# A nanobody interface with a Bacillales GK1464-like domain-containing protein

The starting design was a 123-residue nanobody (VHH) that sat against the helices and neighbouring strands of its target, a GK1464-like domain-containing protein from Bacillales. All structures and outcomes described here were computed, and none was tested experimentally.

Target sequence: MEYIPYEELKNDMNQHLKELMMKYNLEDIGIYEEEGAGDTYYLGYTVRKDGKIYMVNMPYKKDHHGGLALQHQDWTIQEEDGESKGFKNLEAVFTHINQH

Starting design: EVQLVESGGGLVQPGGSLRLSCAASGFTLIGQTVGWFRQAPGQEREFVALIISLNGNTDYSDSARGRFTISRDNAKNTVYLQMNSLKPEDTGVYFCAAILWSDSTSEEEYDYWGQGTQVTVSS

Folding the sequences together gives this model.
Amino acid sequence: MEYIPYEELKNDMNQHLKELMMKYNLEDIGIYEEEGAGDTYYLGYTVRKDGKIYMVNMPYKKDHHGGLALQHQDWTIQEEDGESKGFKNLEAVFTHINQH
Amino acid sequence: EVQLVESGGGLVQPGGSLRLSCAASGFTLIGQTVGWFRQAPGQEREFVALIISLNGNTDYSDSARGRFTISRDNAKNTVYLQMNSLKPEDTGVYFCAAILWSDSTSEEEYDYWGQGTQVTVSS
């Protein structure tokens, strides 16, 4: 399991926000992050599309030195009425959002 | 400016080895999946291998599996394709490409492309 510094990952994500917003025709985008149970840390994006807000994120394992490790790419879409899991890439995430 | 540059191609005999490099500039590869694709003359471009830079997970085409190894060096912002046991049918132009937060093997989904490096396997 390979750990990357949290700040390095977050800086990379920030550099691509505009690109993602334009690629997927989003109304707004920002970083989503949340402490999970144990050593779990959720990281991803908050997006607005067609007036609705979604949190799209993946669980990371954090270490004691500010590092995050992703085992496999498995996105969750959270919205007001619940969540959908099992998306293997952002294309699948935004295909689901744009169709629903 | 975002750029991907391939290197390491050349002429090699059947059974030989080559190591291709794909260096990124103007962006980091951290969130990117990097794929290698190849195109022989008169053929469609085909998937060879990919690596998800963040966690190192890989996938290979059937023709590459067992002979080629994709790897990355995040500190050098570079991805490598080690090609062993090369065959004449491996001849073609090899391209690296990148896509953010994806594991696609479909070339049409990749956003950034290098210009390619020629690999020729011939006696």

Residues are numbered sequentially along each chain, not by an antibody scheme. In the binder's CDR1, Phe27 lay against target His16, Ile30 rested on target Glu8 and Asp12, and both Thr28 and the Gly31 backbone hydrogen-bonded to that aspartate. Leu54 of CDR2 occupied a hydrophobic patch, and framework Arg72 formed a salt bridge with target Glu2. CDR3 placed Trp101 among aromatic and aliphatic side chains, while its Leu100, Asp111 and Tyr112 lined the target helix from His16 to Lys23. Each design was made from, and compared with, the best one so far, termed the template.

## CDR1 and CDR3

Introducing Gln32 to His and Trp101 to His into the binder lowered its predicted affinity for the target. Gln32 in CDR1 had only grazed target His16. Trp101 in CDR3 had nestled among target Tyr45, Met58, Trp75 and Leu90, with a hydrogen bond to Tyr45 and a main-chain one to Leu90. The variant could not be placed reliably. The smaller, more polar histidine probably filled this site poorly, although the two mutations were not separated.

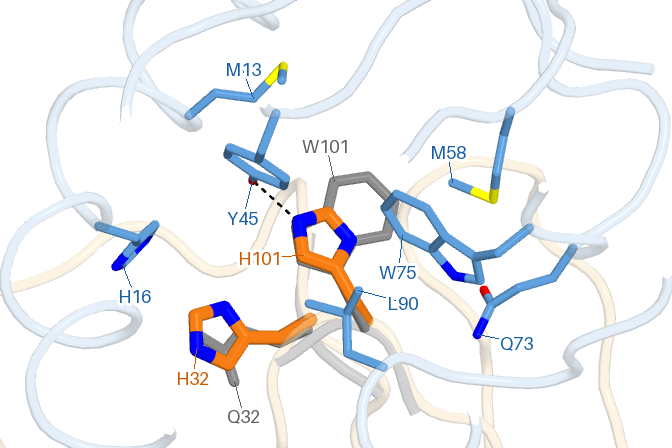
Trp101 to His and Gln32 to His, with old side chains in gray, new ones in orange and target residues, including His16, Tyr45 and Trp75, in blue. The close-ups each come from a single predicted structure, whose polar contacts are dashed; some don't hold up in repeat predictions, and the text doesn't count them.

Asp111 to Ala was of interest because it greatly impaired predicted binding. This CDR3 aspartate had formed a salt bridge with target Lys23 while lying near the like-charged target Glu19. No dependable binding mode emerged for the variant, but losing the bridge plausibly cost more than any relief from repulsion returned.

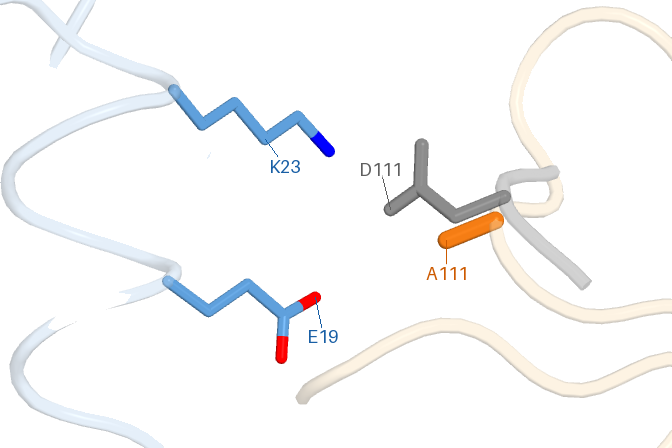
Asp111 to Ala beside target Glu19 and Lys23.

Predicted binding by the variant with Thr28 to Gln and Leu100 to Ile fell far behind that of the template. Thr28 in CDR1 had hydrogen-bonded to target Asp12, and Leu100 in CDR3 had leaned on target His16 and Leu20. A longer polar side chain or a branch nearer the backbone could each have spoiled the fit to the helix, but the new placement was uncertain and neither mutation was tried alone.

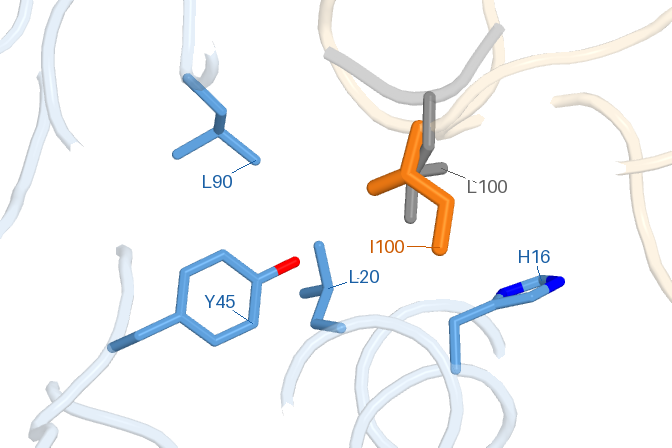
Leu100 to Ile with target His16, Leu20, Tyr45 and Leu90.

The complex formed with the binder bearing Gly31 to Tyr was predicted to be much looser than with the template. The backbone of this CDR1 glycine had hydrogen-bonded to target Asp12. The variant lacked a well-defined pose, perhaps because a large aromatic ring found no room so near the helix.

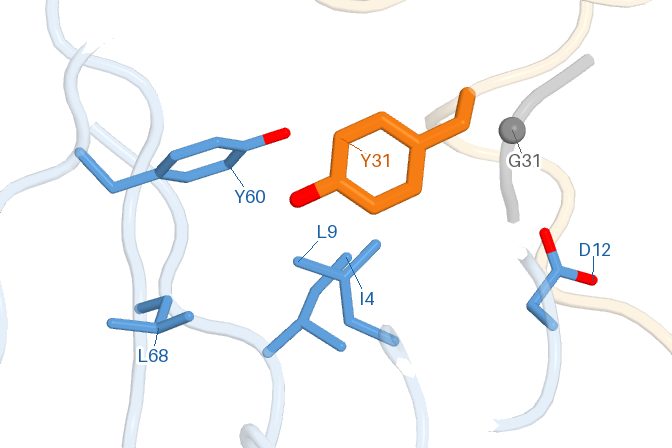
Gly31 to Tyr near target Ile4, Leu9, Asp12 and Tyr60.

Introducing Ile99 to Val raised the binder's predicted affinity. This CDR3 residue made only marginal contact with target Lys23 both before and after losing a methyl group, so the contacts did not explain the gain. The design replaced the starting sequence as the template.

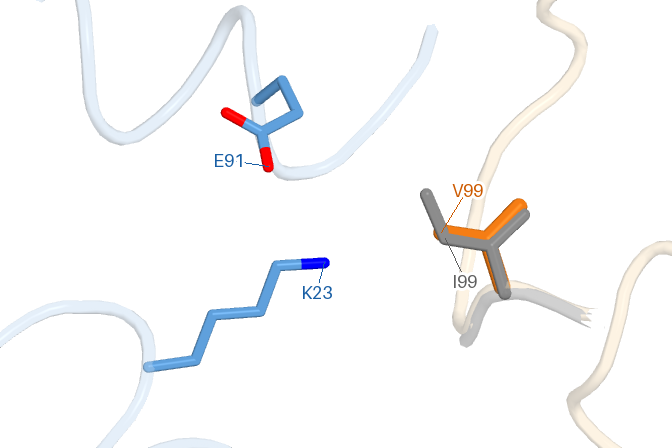
Ile99 to Val with target Lys23 and Glu91.

The pairing of Gln32 to Tyr with Asp111 to Ala was notable for sharply impairing modelled binding. In the template, Gln32 brushed target His16, while Asp111 lay against target Lys23 and formed a salt bridge with it. The variant's contacts could not be assigned. Because the alanine had already been very damaging alone, it may have accounted for the loss, leaving the tyrosine's effect unknown.

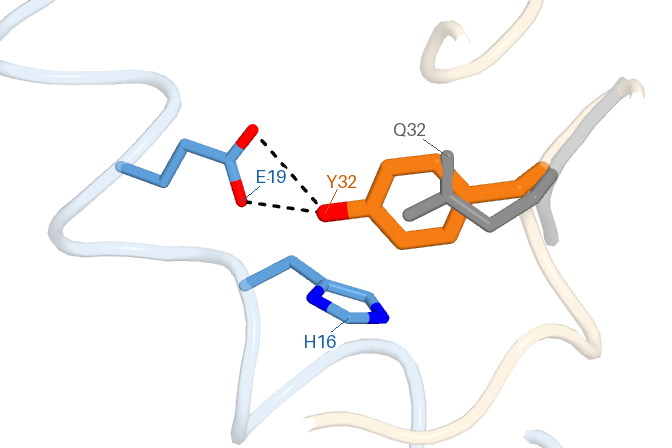
Gln32 to Tyr beside target His16 and Glu19.

Computed binding by the Asp103 to Tyr variant trailed that of the template by a wide margin. Asp103 in CDR3 had hydrogen-bonded to Asn89 in a target loop. No trustworthy pose was obtained, but a bulky phenol seemed unlikely to reproduce the geometry of a short carboxylate.

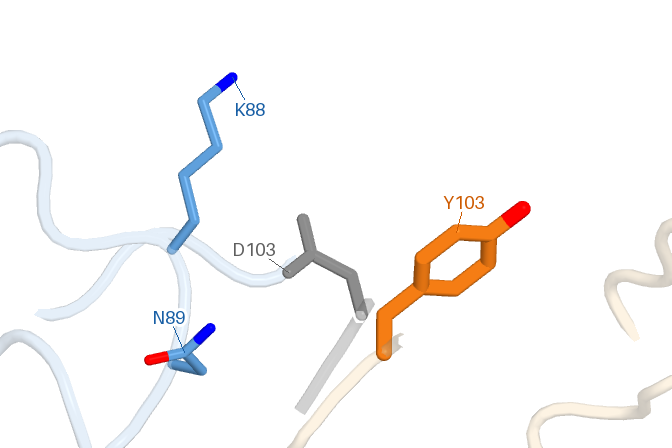
Asp103 to Tyr beside target Lys88 and Asn89.

With the binder bearing Asp111 to Lys, the complex was expected to be far looser than with the template. The mutation removed the acidic partner of target Lys23 and put a like charge in its place. Although the new arrangement was unresolved, any attraction to nearby target Glu19 apparently failed to compensate.

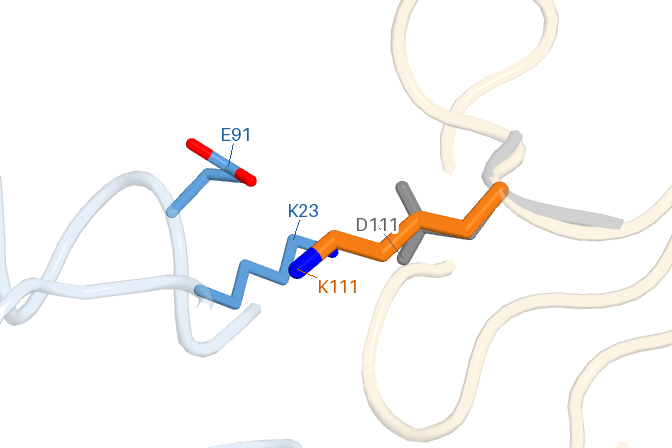
Asp111 to Lys, laid onto the template's pose, with target Lys23 and Glu91.

Introducing Ser102 to Ala greatly lowered predicted affinity. This CDR3 serine had hydrogen-bonded to target Gln73 through its backbone, which alanine could in principle also do, so that contact did not explain the loss. The variant had no reliable placement, and one possibility was that the hydroxyl helped shape the loop beside binder Trp101.

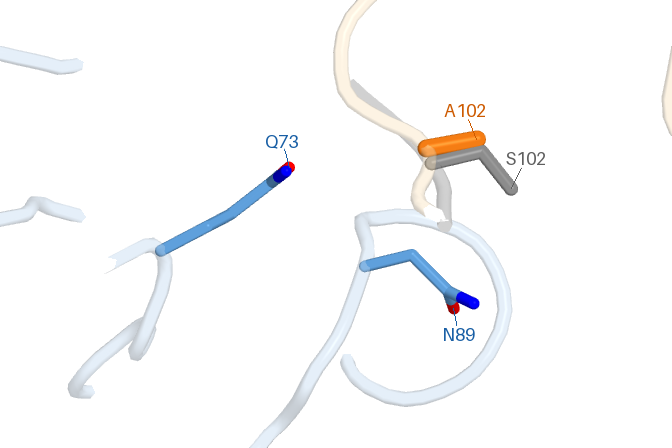
Ser102 to Ala with target Gln73 and Asn89.

Ile30 to Lys merited attention because it severely impaired predicted binding. In the template, this CDR1 isoleucine had rested against target Ile4, Glu8 and Asp12. Acidic neighbours might seem to invite a lysine, yet the variant found no convincing pose, suggesting that compact nonpolar packing mattered more here than complementary charge.

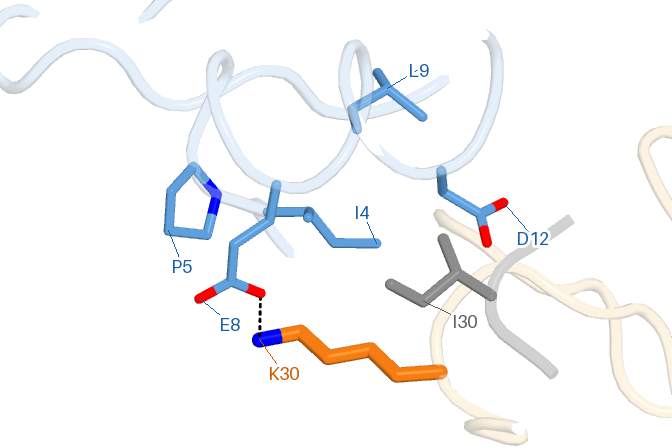
Ile30 to Lys among target Ile4, Glu8, Leu9 and Asp12.

## CDR2 and neighbouring hydrophobic contacts

Modelled binding by the variant with Asn57 to Ser and Trp101 to Asn lagged far behind that of the template. Asn57 in CDR2 had scarcely reached target Gln71, whereas Trp101 had contacted target Tyr45, Met58, Gln73, Trp75 and Leu90. The new contacts were undetermined. Loss of the indole was the likelier cause, consistent with the earlier histidine design, though neither design isolated it.

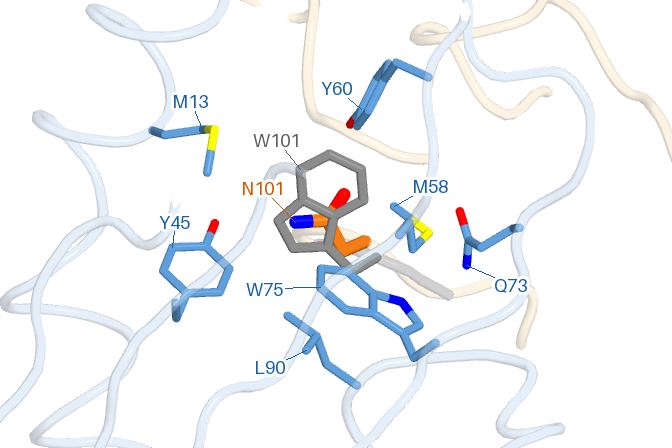
Trp101 to Asn among target Tyr45, Met58, Gln73, Trp75 and Leu90.

The complex with the binder bearing Leu54 to His was predicted to be much looser than the template's. Leu54 in CDR2 had sat on target Ile4, Tyr60 and Leu70. The variant could not be positioned with confidence, and this largely nonpolar patch presumably suited an aliphatic side chain better than a polar imidazole.

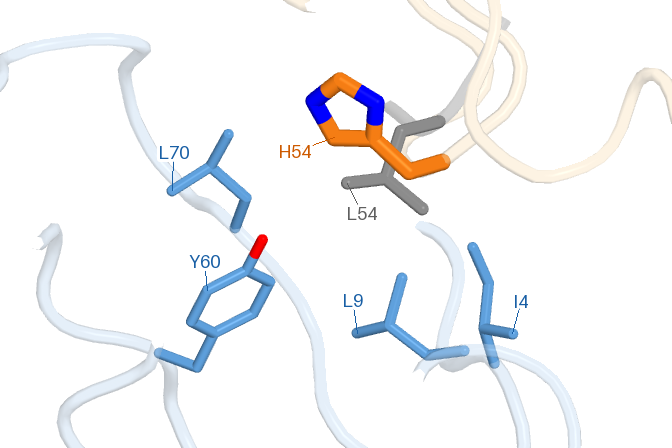
Leu54 to His with target Ile4, Leu9, Tyr60 and Leu70.

Introducing Ile52 to Ser and Asn55 to Met steeply lowered computed affinity. Both CDR2 residues had been peripheral, Ile52 skimming target Gln73 and Asn55 skimming target Leu70 and Gln71. Such light contacts did not explain so large a loss, and the variant gave no dependable structure. The loop's shape may have suffered from either mutation.

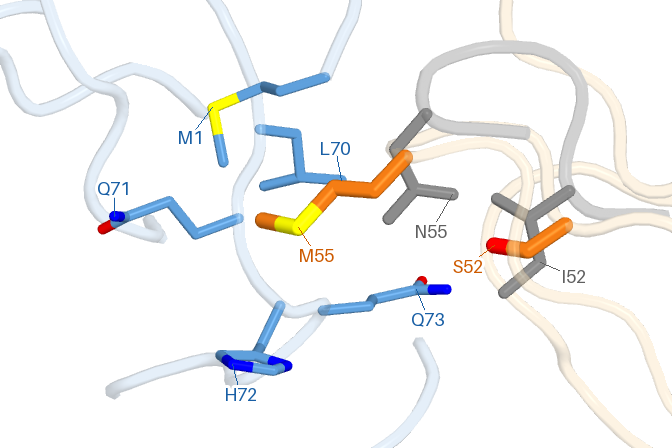
Ile52 to Ser and Asn55 to Met, laid onto the template's pose, near target Leu70, Gln71 and Gln73.

Ile30 to Arg was informative because it strongly impaired predicted binding. As with lysine, a long cationic side chain replaced the isoleucine that had lain against target Ile4, Glu8 and Asp12, and the binding mode became uncertain. This strengthened the inference that positive charge was no substitute for that packing.

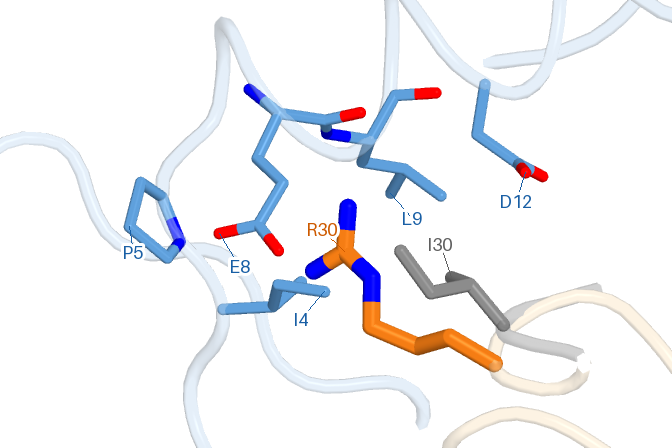
Ile30 to Arg, laid onto the template's pose, with target Ile4, Glu8 and Asp12.

Predicted binding by the Ser53 to Val variant far surpassed that of the template. Neither residue kept a consistent target contact at this CDR2 position, but a hydrogen bond appeared elsewhere, between binder Asn74 and target Glu2. The benefit was probably indirect, with the β-branched valine perhaps steadying the loop that presents binder Leu54. This design, carrying Val53 and Val99, became the template.

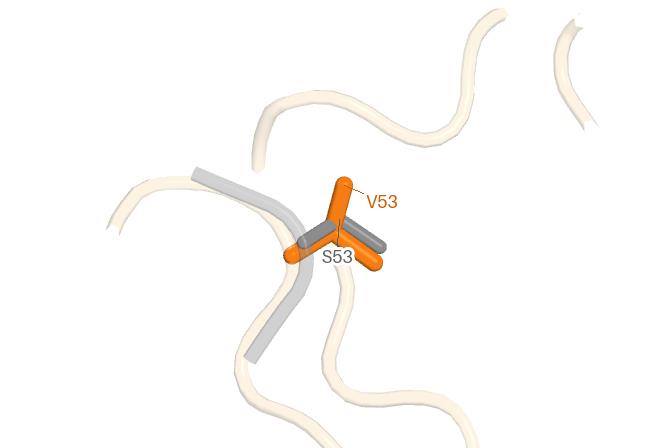
Ser53 to Val, with no target residue near enough to be drawn.

## The helix-facing residues and the periphery

The complex formed with the binder bearing Ile30 to Ser was expected to be looser than with the new template. Isoleucine had contacted target Glu8 and Asp12, whereas serine reached only Asp12. The small polar residue apparently covered too little of the helix.

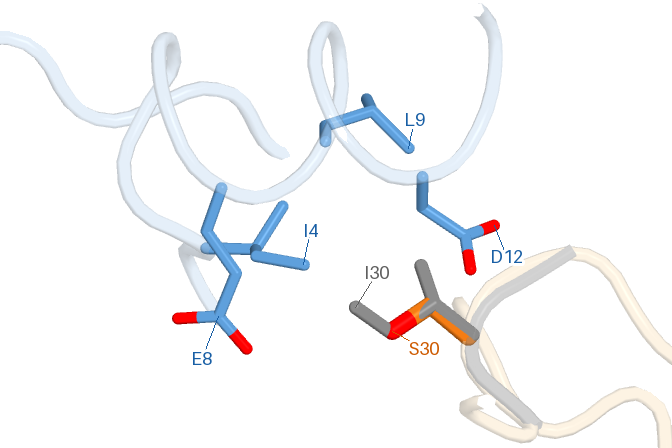
Ile30 to Ser with target Ile4, Glu8, Leu9 and Asp12.

Introducing Asp111 to Leu greatly lowered the binder's predicted affinity. Leucine settled against target Glu19 and removed the like-charge pairing there, but both the salt bridge and the packing with target Lys23 disappeared. Together with the alanine and lysine designs, this pointed to the bridge as the main contribution of binder position 111.

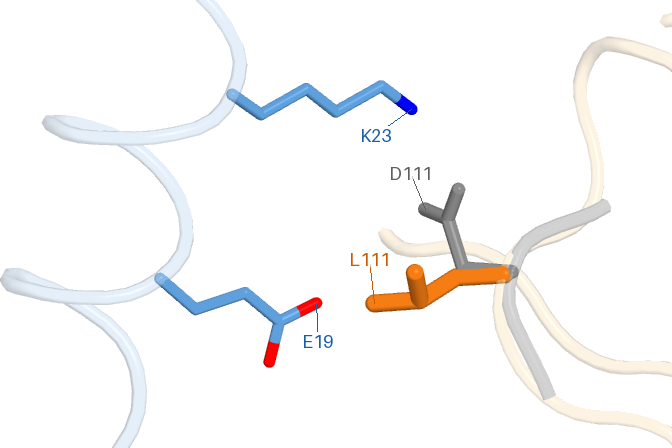
Asp111 to Leu beside target Glu19 and Lys23.

The pairing of Gly31 to Thr with Asn57 to Ala was notable for improving modelled binding. Where glycine had offered only a backbone hydrogen bond, Thr31 both hydrogen-bonded to target Asp12 and pressed against it. Ala57 gave up a faint contact with target Gln71. Elsewhere, binder Thr28 gained a hydrogen bond to target Gln15, the binder's Ile30 backbone gained one to target Asp12, and binder Leu100 met target Glu19. A small hydroxyl-bearing residue may have fitted where tyrosine had not, although neither mutation was tested alone. Both were carried into the template.

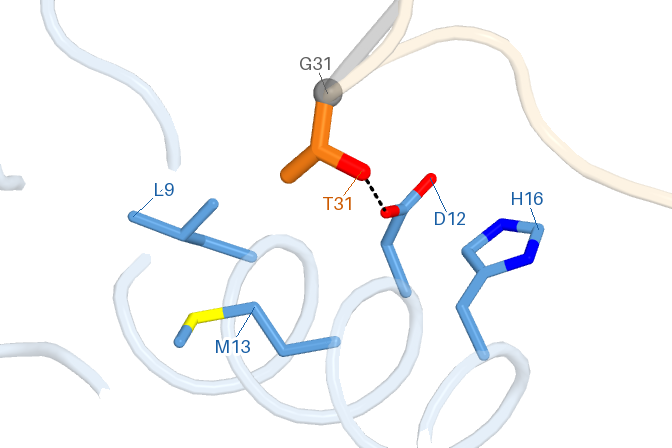
Gly31 to Thr with target Leu9, Asp12, Met13 and His16.

Predicted binding by the Ser106 to Leu variant resembled that of the template. This CDR3 position had no persistent target contact with either side chain, which probably explained its tolerance. Binder Leu54 gained a contact with target Leu9 without evident benefit, and the mutation was not retained.

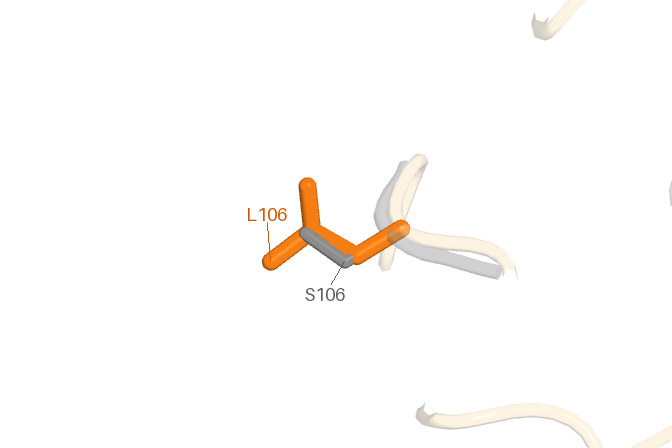
Ser106 to Leu, with no target residue near enough to be drawn.

## The interface as a whole

The best design combined Gly31 to Thr, Ser53 to Val, Asn57 to Ala and Ile99 to Val. It was predicted to bind far better than the starting design, and its interface was modelled with confidence.

Final design: EVQLVESGGGLVQPGGSLRLSCAASGFTLITQTVGWFRQAPGQEREFVALIIVLNGATDYSDSARGRFTISRDNAKNTVYLQMNSLKPEDTGVYFCAAVLWSDSTSEEEYDYWGQGTQVTVSS

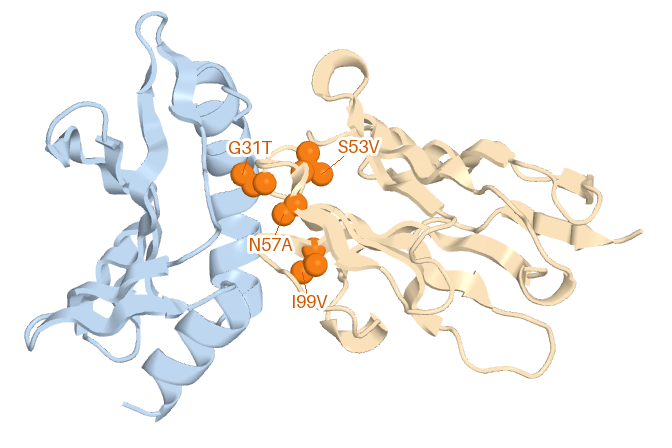
The final complex, with the target in pale blue, the binder in pale orange and side chains that differ from the start as orange spheres.

Along the target's helical face, the predictions favored compact side chains and hydrogen bonds. In the best design, binder Thr28 and Thr31 bonded to target Asp12, binder Ile30 covered target Ile4, Glu8 and Asp12, and binder Phe27 and Leu100 lay against target His16. Farther along, binder Tyr112 engaged target Glu19, and an acidic residue at binder position 111 was preferred opposite target Lys23, despite the adjacent negative charge.

On the target's strands and loops, the favored designs kept a large aromatic, Trp101, against target Tyr45, Met58, Trp75 and Leu90, and an aliphatic Leu54 against target Tyr60 and Leu70. Binder Ser102 and Asp103 supplied hydrogen bonds to target Gln73 and Asn89, respectively. Valine was preferred at binder positions 53 and 99, despite little or no direct contact.

The predictions argued against cationic or small polar residues at binder position 30, tyrosine at 31 or 103, histidine at 54, alanine at 102 and loss of the carboxylate at 111. Smaller polar replacements for Trp101 also fared poorly, though only paired mutations tested them. Overall, the predictions favored preserving the hydrophobic contacts and the salt bridge to target Lys23 while making modest changes in size around them.